Designing an antibody Fv against bacterial MsrB

This site on MsrB, a bacterial peptide methionine sulfoxide reductase, poses a problem of mixed chemistry. It is built largely from loops, with arginines and acidic residues scattered among aromatic rings and backbone groups. A binder has to cover the nonpolar surface while replacing the water it strips from every charge and hydrogen-bonding group.

The target sequence is: MADDKTLTDAEWRERLSPEQYHVLREAGTERAFTGKYDKHYDAGEYYCAGCGAKLFASDAKYNSGCGWPAFTKPAEGEAVTEHRDTSFGMVRTEVVCSNCDGHLGHVFPDGPPDAGGMRYCINSASLSFEPDDTSGDDAD

The starting Fv is: VH: QVQLVQSGAEVKKPGASVKVSCKASGYTFTDYLMNWVRQAPGQGLEWMGEILPKFNMIYYDEKFQGRVTMTRDTSISTAYMELSRLRSDDTAVYYCARDDIESGQGMAYWGQGTTVTVSS VL: DIQMTQSPSFLSASVGDRVTITCRASQSVRDYLAWYQQKPEKAPKRLIYKASNLASGVPSRFSGSGSGTEFTLTISSLQPEDFATYYCQQILLEPLTFGQGTKLEIK

Folding the sequences together gives this model.
């Protein structure tokens, strides 16, 4: 797909599960502590569940206690786009996938100081995980 | 010994605001989602929103966005729900309820409820 | 939003009857489903969590089953104190919607 930003809502509904569509396309939030990657710390990479762009790596994932997957930084600075969200008298920074504009979650300035001070609080339903295959699949 | 104790009944005129408090004890207040649920007379339960106190992370049901504000004071383990621009159909019992840290366990602990009556 | 539909809305039954209340979700909520009992002028009391687990202090005549989109609450032998309104709630995804309720009355 050359540019996923041109897909219609119908095409997204066909591609995505209802949970994924609710988060990525409707800017919904999965409930705290319910996401499959909340307590997930295997080595590997996290991709946008909508478009497959690489978003985060496991080495940036940490246990913030917030109830969602938390990362100190994206895999690359351009992987995500940040938008100011002032809805309902709150100031938050929305995080979207730069490739497909899918909603991922929010970023907060209360992360670990020694890792840059940022906490990317990301919905599991916006991500797909690919493990590092370092343990048993040597090229024969 | 988890307890949620809410502020007393309120009578308000249309257009006013009401702020209901929910004081928590018997657990680590900042670690659990606090929910607000209301029930109009003779009607079902209606979820209003939730707050995770540790991070001040809040989700409002869209039908209340723009009128509801949920806050907390972690120093006194108290959550607040404020509803503004009140109208007669906001007459209800308002409950706070704590979700358990274990995902999926629902609202095991409820406050006693706060009756809010909106009348001219 | 995930719609939760209870059936029936009203149920008339006699002491000793077996009753079943159903709850259907408009999309999968996995097993993130709770059941509550509410008596007049009281806060709801949780009966069942995670679709099928009996909450502490709840009589064993109550049971829950189901996953995904269809769930049931069963009372195996109705007692006088069981006449109340029953609610299901999905707790997977905000807004955490309740069913409309089932009022269980004496026949």
């Amino acid at each position: 797909m050359a540019d996923d930003k041109t897909l219609t809502d119908a095409e997204w509904r066909e591609r995505l599960s209802p949970e994924q569509y609710h988060v990525l396309r409707e800017a919904g939030t999965e409930r705290a502590f319910t996401g499959k990657y909340d307590k997930h710390y295997d080595a590997g990479e996290y991709y946008c569940a909508g478009c497959g762009a690489k978003l985060f790596a496991s080495d940036a994932k940490y246990n913030s206690g917030c109830g969602w997957p938390a990362f100190t930084k994206p895999a690359e600075g351009e992987a995500v786009t940040e938008h100011r969200d002032t809805s309902f008298g709150m100031v938050r920074t929305e995080v979207v996938c730069s490739n497909c504009d899918g909603h991922l979650g929010h970023v907060f300035p209360d992360g670990p100081p020694d890792a840059g001070g940022m906490r990317y609080c990301i919905n599991s339903a916006s991500l797909s995980f690919e493990p590092d295959d370092t343990s048993g699949d040597d090229a024969d | 010994q988890v307890q949620l104790v809410q502020s007393g009944a309120e009578v308000k005129k249309p257009g006013a605001s009401v702020k209901v408090s929910c004081k928590a004890s018997g657990y680590t207040f900042t670690d659990y989602l606090m929910n607000w649920v209301r029930q109009a007379p003779g009607q079902g339960l209606e979820w209003m929103g939730e707050i995770l106190p540790k991070f001040n992370m809040i989700y409002y049901d869209e039908k209340f966005q723009g009128r509801v504000t949920m806050t907390r004071d972690t120093s006194i383990s108290t959550a607040y729900m404020e509803l503004s621009r009140l109208r007669s159909d906001d007459t209800a019992v308002y409950y706070c309820a704590r979700d358990d840290i274990e995902s999926g366990q629902g609202m095991a602990y409820w406050g006693q409820g706060t009756t809010v009556t909106v009348s001219s | 939003d995930i719609q939760m539909t209870q059936s029936p809305s009203f149920l008339s039954a006699s002491v000793g009857d077996r009753v079943t209340i159903t709850c259907r979700a408009s999309q999968s909520v996995r097993d993130y489903l709770a059941w509550y009992q509410q008596k007049p002028e009281k806060a709801p009391k949780r009966l069942i969590y995670k679709a099928s687990n009996l909450a502490s202090g709840v009589p064993s005549r109550f049971s829950g089953s189901g996953s995904g989109t269809e769930f049931t609450l069963t009372i195996s032998s109705l007692q006088p104190e069981d006449f109340a309104t029953y609610y299901c709630q999905q707790i997977l995804l905000e807004p955490l919607t309740f069913g409309q309720g089932t009022k269980l009355e004496i026949k």

Every structure and binding effect described here is computed, and none of these antibodies has been made or assayed. Numbering runs sequentially along each chain and follows no antibody scheme. Binder residues are marked VH or VL, and unmarked residues belong to MsrB. Each variant is compared with the parent, the best design so far.

1. The first variant is VL I91E/E94Y, both in CDR-L3. VL Ile91 only grazes Arg31 and Thr34, while VL Glu94 lies against Arg31. Predicted affinity rises, and this becomes the parent. VL Glu91 forms a salt bridge with Arg31, which VH Glu50 and VH Asp99 already engage in the starting design. VL Tyr94 spreads across Thr29, Glu30, Arg31 and Trp68, and VL Leu92 gains a main-chain hydrogen bond with Arg31. The pair plausibly moves an acid to where it can meet the arginine and adds a broad packing surface, though this comparison cannot divide the credit.

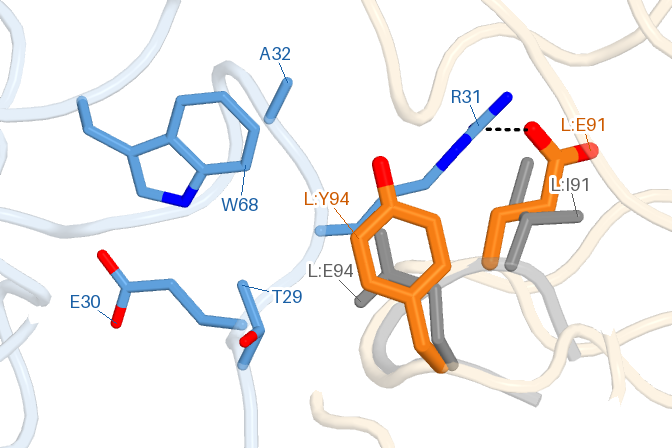
VL I91E/E94Y, with old side chains in gray, new ones in orange, and target residues Thr29, Glu30, Arg31, Ala32 and Trp68 in blue. Dashes in these pictures mark polar contacts in a single prediction; only those that persist from model to model count as bonds in the text.

2. VL Y94E returns glutamate to the position where tyrosine covers Thr29, Glu30, Arg31 and Trp68. The variant comes out behind in the prediction, so the parent stays. No reliable bound structure emerges. Because only one residue changes, the tyrosine evidently matters in this background, probably because its ring fits the loop better than another carboxylate near Glu30.

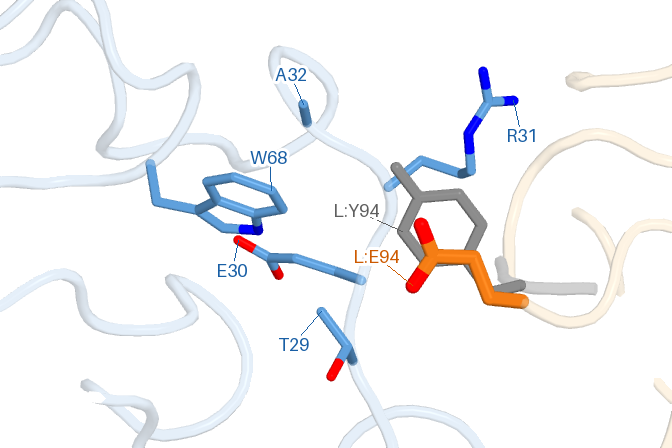
VL Y94E beside the target's Thr29 to Ala32 stretch and Trp68.

3. In CDR-H2, VH F55M replaces a phenylalanine resting on Gly65 and Cys66. Computed binding goes up, and the mutation is kept. The methionine touches Cys66, and elsewhere VL Leu92 picks up contact with Glu19. A flexible side chain may settle against this loop more easily than a rigid ring, although the contacts alone do not establish why.

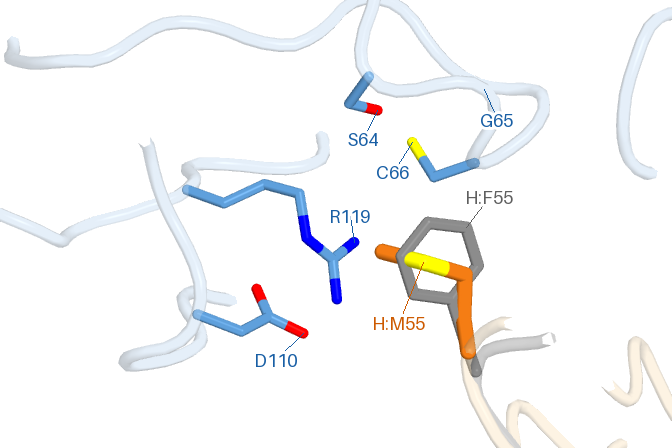
VH F55M with target residues Ser64, Gly65, Cys66, Asp110 and Arg119.

4. VL Y32S/L92G changes a residue in each of CDR-L1 and CDR-L3. VL Tyr32 leans on Thr34, while VL Leu92 contacts Glu19 and shares a backbone hydrogen bond with Arg31. Predicted affinity falls sharply, and the parent is retained. The complex cannot be modelled with confidence. Both mutations remove packing surface, and glycine may also loosen the backbone that meets Arg31, but either could dominate.

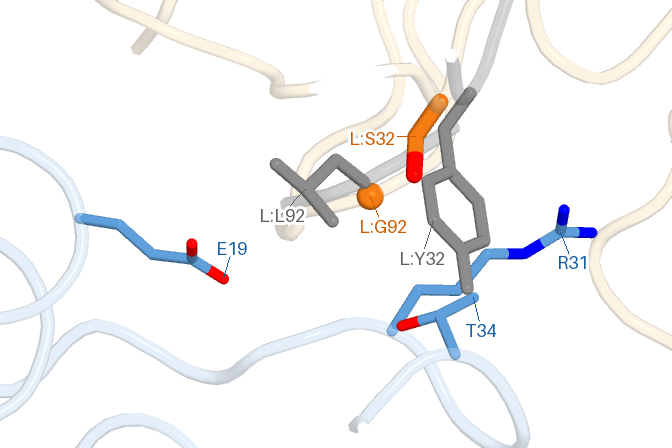
VL Y32S/L92G with target residues Glu19, Arg31 and Thr34.

5. VH N35Y/M57F/D99Q alters all three heavy-chain CDRs. VH Asn35 brushes Arg31, VH Met57 sits against Trp68 and Phe108, and VH Asp99 is salt-bridged to Arg31. The variant underperforms badly in silico and is dropped. Its placement on the target is uncertain. Neutralizing a partner of Arg31 is one likely cost, and crowding by the new aromatic rings could be another.

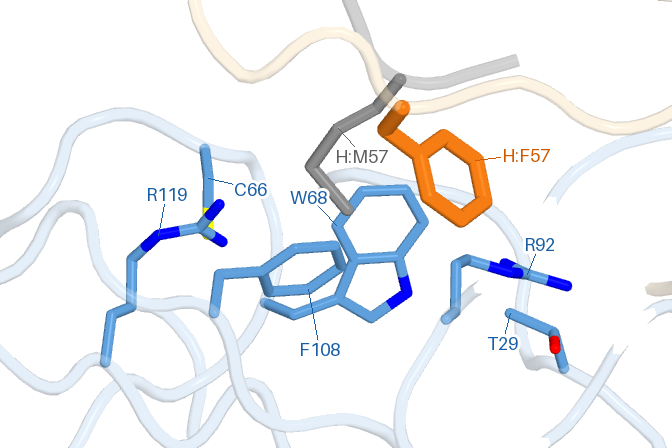
VH M57F among target residues including Cys66, Trp68, Phe108 and Arg119.

6. VH M55F is combined with VL E91D, changing the methionine on Cys66 and a glutamate paired with Arg31. Together they are predicted to weaken binding, and neither is kept. VH Phe55 touches Gly65, Cys66 and Arg119, and VL Asp91 both contacts Arg31 and preserves the salt bridge, so the contacts do not explain the loss. The result agrees with the earlier preference for methionine over phenylalanine and leaves the effect of the shorter acid unresolved.

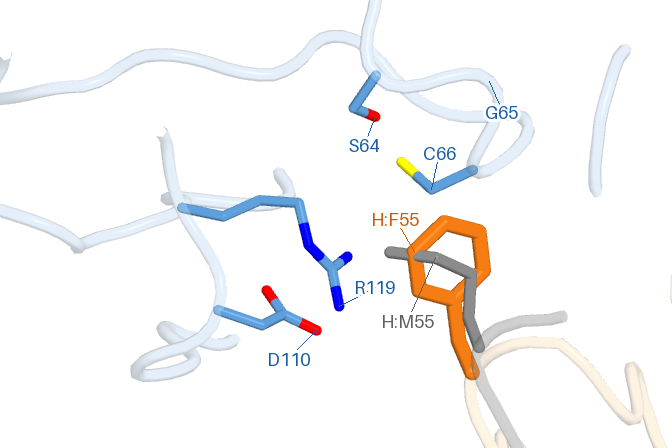
VH M55F near the target's Gly65, Cys66 and Arg119.

7. VL R30W puts tryptophan in place of the CDR-L1 arginine that forms a salt bridge with Glu19. Computed binding goes down steeply, so the arginine stays. The tryptophan still hydrogen-bonds to Glu19, but a neutral donor seems a poor substitute for a positive charge opposite this helical glutamate. The bulk of the indole may add to the cost.

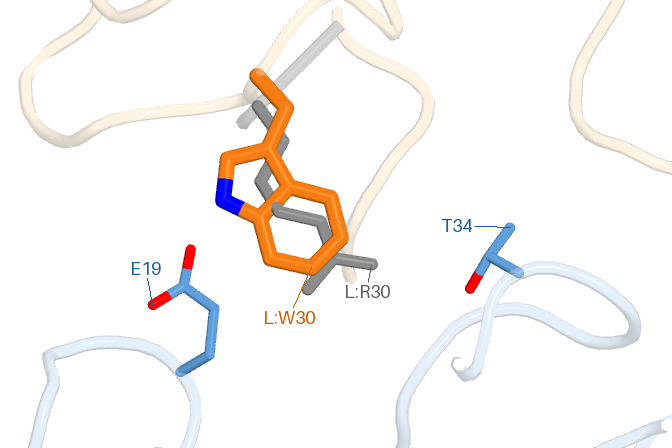
VL R30W with target residues Glu19 and Thr34.

8. VL Y32L/Y94D exchanges two tyrosines. VL Tyr32 contacts Thr34. VL Tyr94 covers Thr29, Glu30, Arg31 and Trp68, makes a main-chain hydrogen bond with Thr29, and also bonds to the backbone of Ala32. The variant comes out far behind in the prediction and is set aside. There is no dependable model of the complex. Given variant 2, an acid at VL position 94 is the natural suspect, though the leucine's effect is not separated.

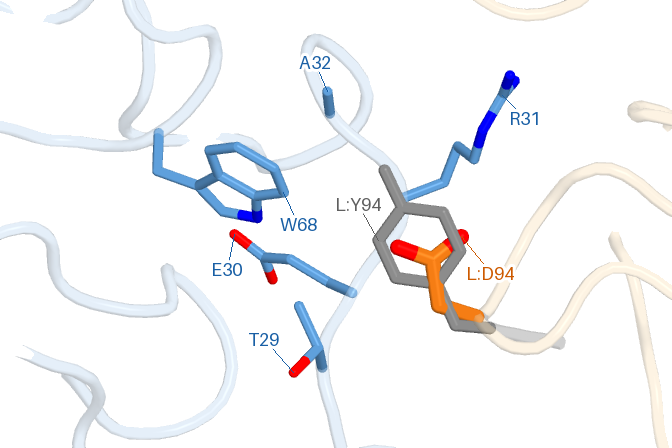
VL Y94D with the target's Thr29, Glu30, Arg31, Ala32 and Trp68.

9. VH D99E accompanies VL R30Y/Y94Q. In the parent, VH Asp99 pairs with Arg31, VL Arg30 pairs with Glu19, and VL Tyr94 lies along Thr29 to Ala32 and against Trp68. Predicted affinity falls a long way, leaving the parent in place. No binding geometry can be trusted here. Two of the mutations remove residues that have already proved sensitive, so the loss says little about lengthening the VH acid.

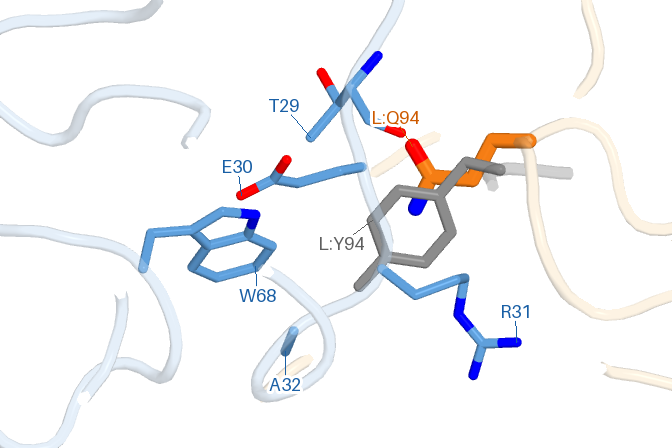
VL Y94Q beside target residues Thr29 to Ala32 and Trp68.

10. VH E50Y with VL Y94D replaces the CDR-H2 glutamate bridged to Arg31 and the tyrosine spanning that arginine's loop and Trp68. The combination is predicted to weaken binding greatly and is not carried forward. Again the bound arrangement is unresolved. Net charge is unchanged, which suggests that the placement of acids and rings around Arg31 matters more than their number.

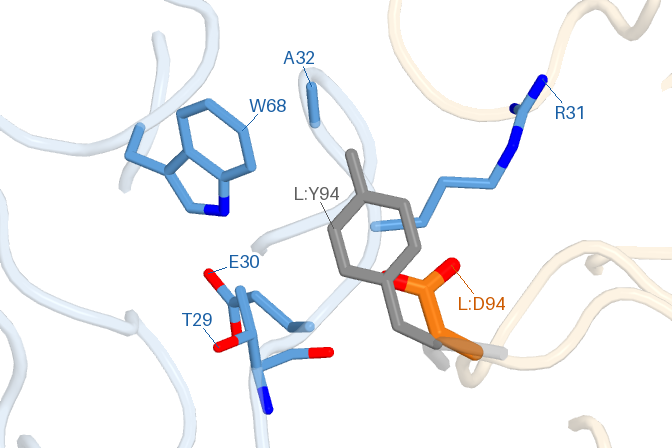
VL Y94D shown with Trp68 and the target loop around Arg31.

11. VH L52E changes a CDR-H2 leucine that makes only glancing contact with Gly65 and Cys66. It underperforms in silico, and the leucine remains. The glutamate just reaches Cys66, and VH Ser103 loses a hydrogen bond to the backbone of Ala32. A carboxylate here probably gives up some hydration without finding a compensating partner.

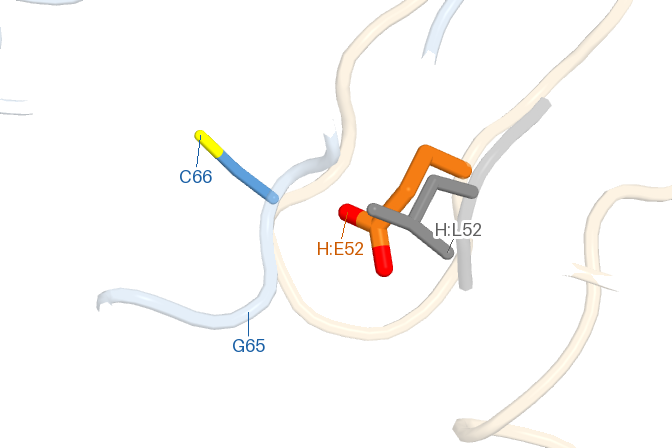
VH L52E with target residues Gly65 and Cys66.

12. VL Q27I substitutes the CDR-L1 glutamine lying against Pro18. This variant comes out ahead in the prediction and becomes the parent. Isoleucine contacts the same proline, and a nonpolar side chain may simply suit that ring better. The bond from VH Ser103 to Ala32 disappears here too, so its loss alone is unlikely to explain variant 11.

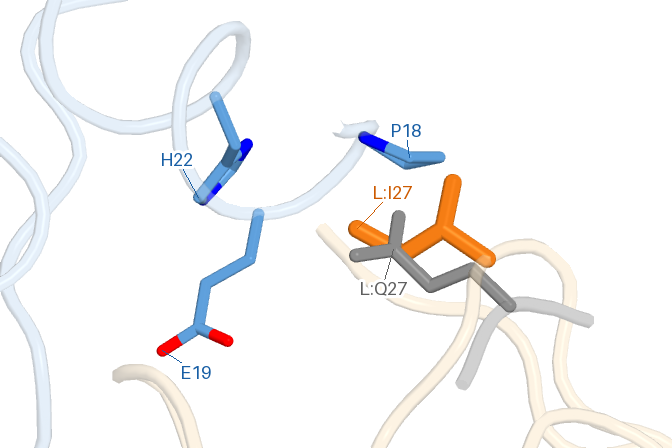
VL Q27I with the target's Pro18, Glu19 and His22.

13. VH N35D/E50Y changes the asparagine at the fringe of Arg31 and the glutamate salt-bridged to it. Computed binding goes down by a wide margin, and the parent stands. VH Asp35 finds no consistent target contact, while VH Tyr50 rests on Trp68. VH Leu52 loses contact with Phe33, and VH Tyr60 and VH Glu62 with Phe88. The relocated acid apparently cannot replace the salt bridge, and the ring may displace the surrounding heavy chain.

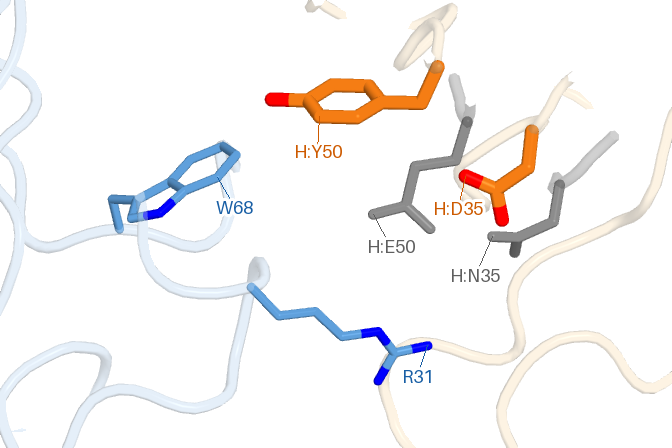
VH N35D/E50Y with target residues Arg31 and Trp68.

14. VH M55N swaps the methionine on Cys66 for a small polar residue. Predicted affinity is essentially unchanged, and the parent keeps methionine. The asparagine hydrogen-bonds to the backbone of Gly65, while VH Tyr60 loses contact with Phe88. This loop seems to accept either flexible packing or a backbone hydrogen bond.

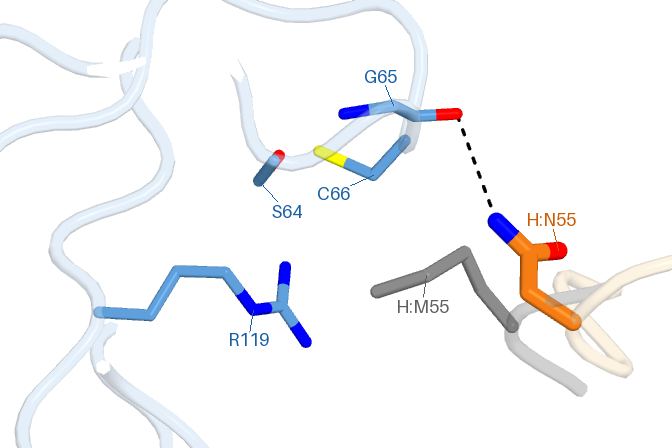
VH M55N near the target's Ser64, Gly65, Cys66 and Arg119.

15. VH M57E/G106M is combined with VL Y32L. In this parent VH Met57 touches Cys66 and Trp68, VH Gly106 in CDR-H3 has no stable target contact, and VL Tyr32 lies on Thr34 and hydrogen-bonds to its backbone. The variant outperforms the parent in silico, and all three mutations are adopted. VH Glu57 forms a salt bridge with Arg119, VH Met106 grazes Arg31, and VL Leu32 keeps the Thr34 packing without the hydrogen bond. VH Leu33 also gains contact with Ala32, and VH Met55 with Arg119. The new ion pair is an attractive explanation, but no variant isolates it.

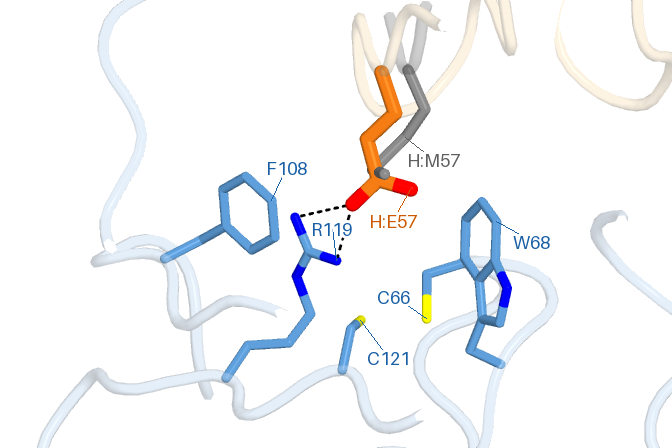
VH M57E with target residues Cys66, Trp68, Phe108, Arg119 and Cys121.

Variant 15 is the best design overall, far ahead of the start in the prediction and with a confidently modelled interface. It carries VH F55M/M57E/G106M and VL Q27I/Y32L/I91E/E94Y.

Its sequence is: VH: QVQLVQSGAEVKKPGASVKVSCKASGYTFTDYLMNWVRQAPGQGLEWMGEILPKMNEIYYDEKFQGRVTMTRDTSISTAYMELSRLRSDDTAVYYCARDDIESGQMMAYWGQGTTVTVSS VL: DIQMTQSPSFLSASVGDRVTITCRASISVRDLLAWYQQKPEKAPKRLIYKASNLASGVPSRFSGSGSGTEFTLTISSLQPEDFATYYCQQELLYPLTFGQGTKLEIK

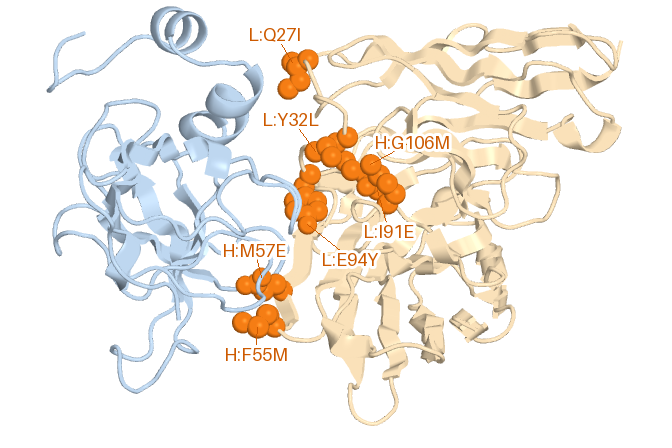
The final complex, with MsrB in pale blue, the Fv in pale orange, and side chains that differ from the start as orange spheres.

The predictions favor a binder organized around Arg31, with acids at VH 50, VH 99 and VL 91 and a backbone hydrogen bond from VL Leu92, although these positions change only in combinations. Single mutations give firmer support to tyrosine at VL 94, across the Arg31 loop and Trp68, and to arginine at VL 30, opposite Glu19. They also favor nonpolar isoleucine at VL 27 against Pro18, and methionine or asparagine at VH 55 beside Gly65 and Cys66. The best model adds an acid at VH 57 facing Arg119 and retains a packing side chain at VL 32 against Thr34.

The predictions argue against acids at VL 94 or VH 52, phenylalanine at VH 55, trimming VL 32 and VL 92 together, and trading established salt bridges for neutral side chains. Throughout, they favor charge where it meets an opposite charge directly, with well-fitted packing around it.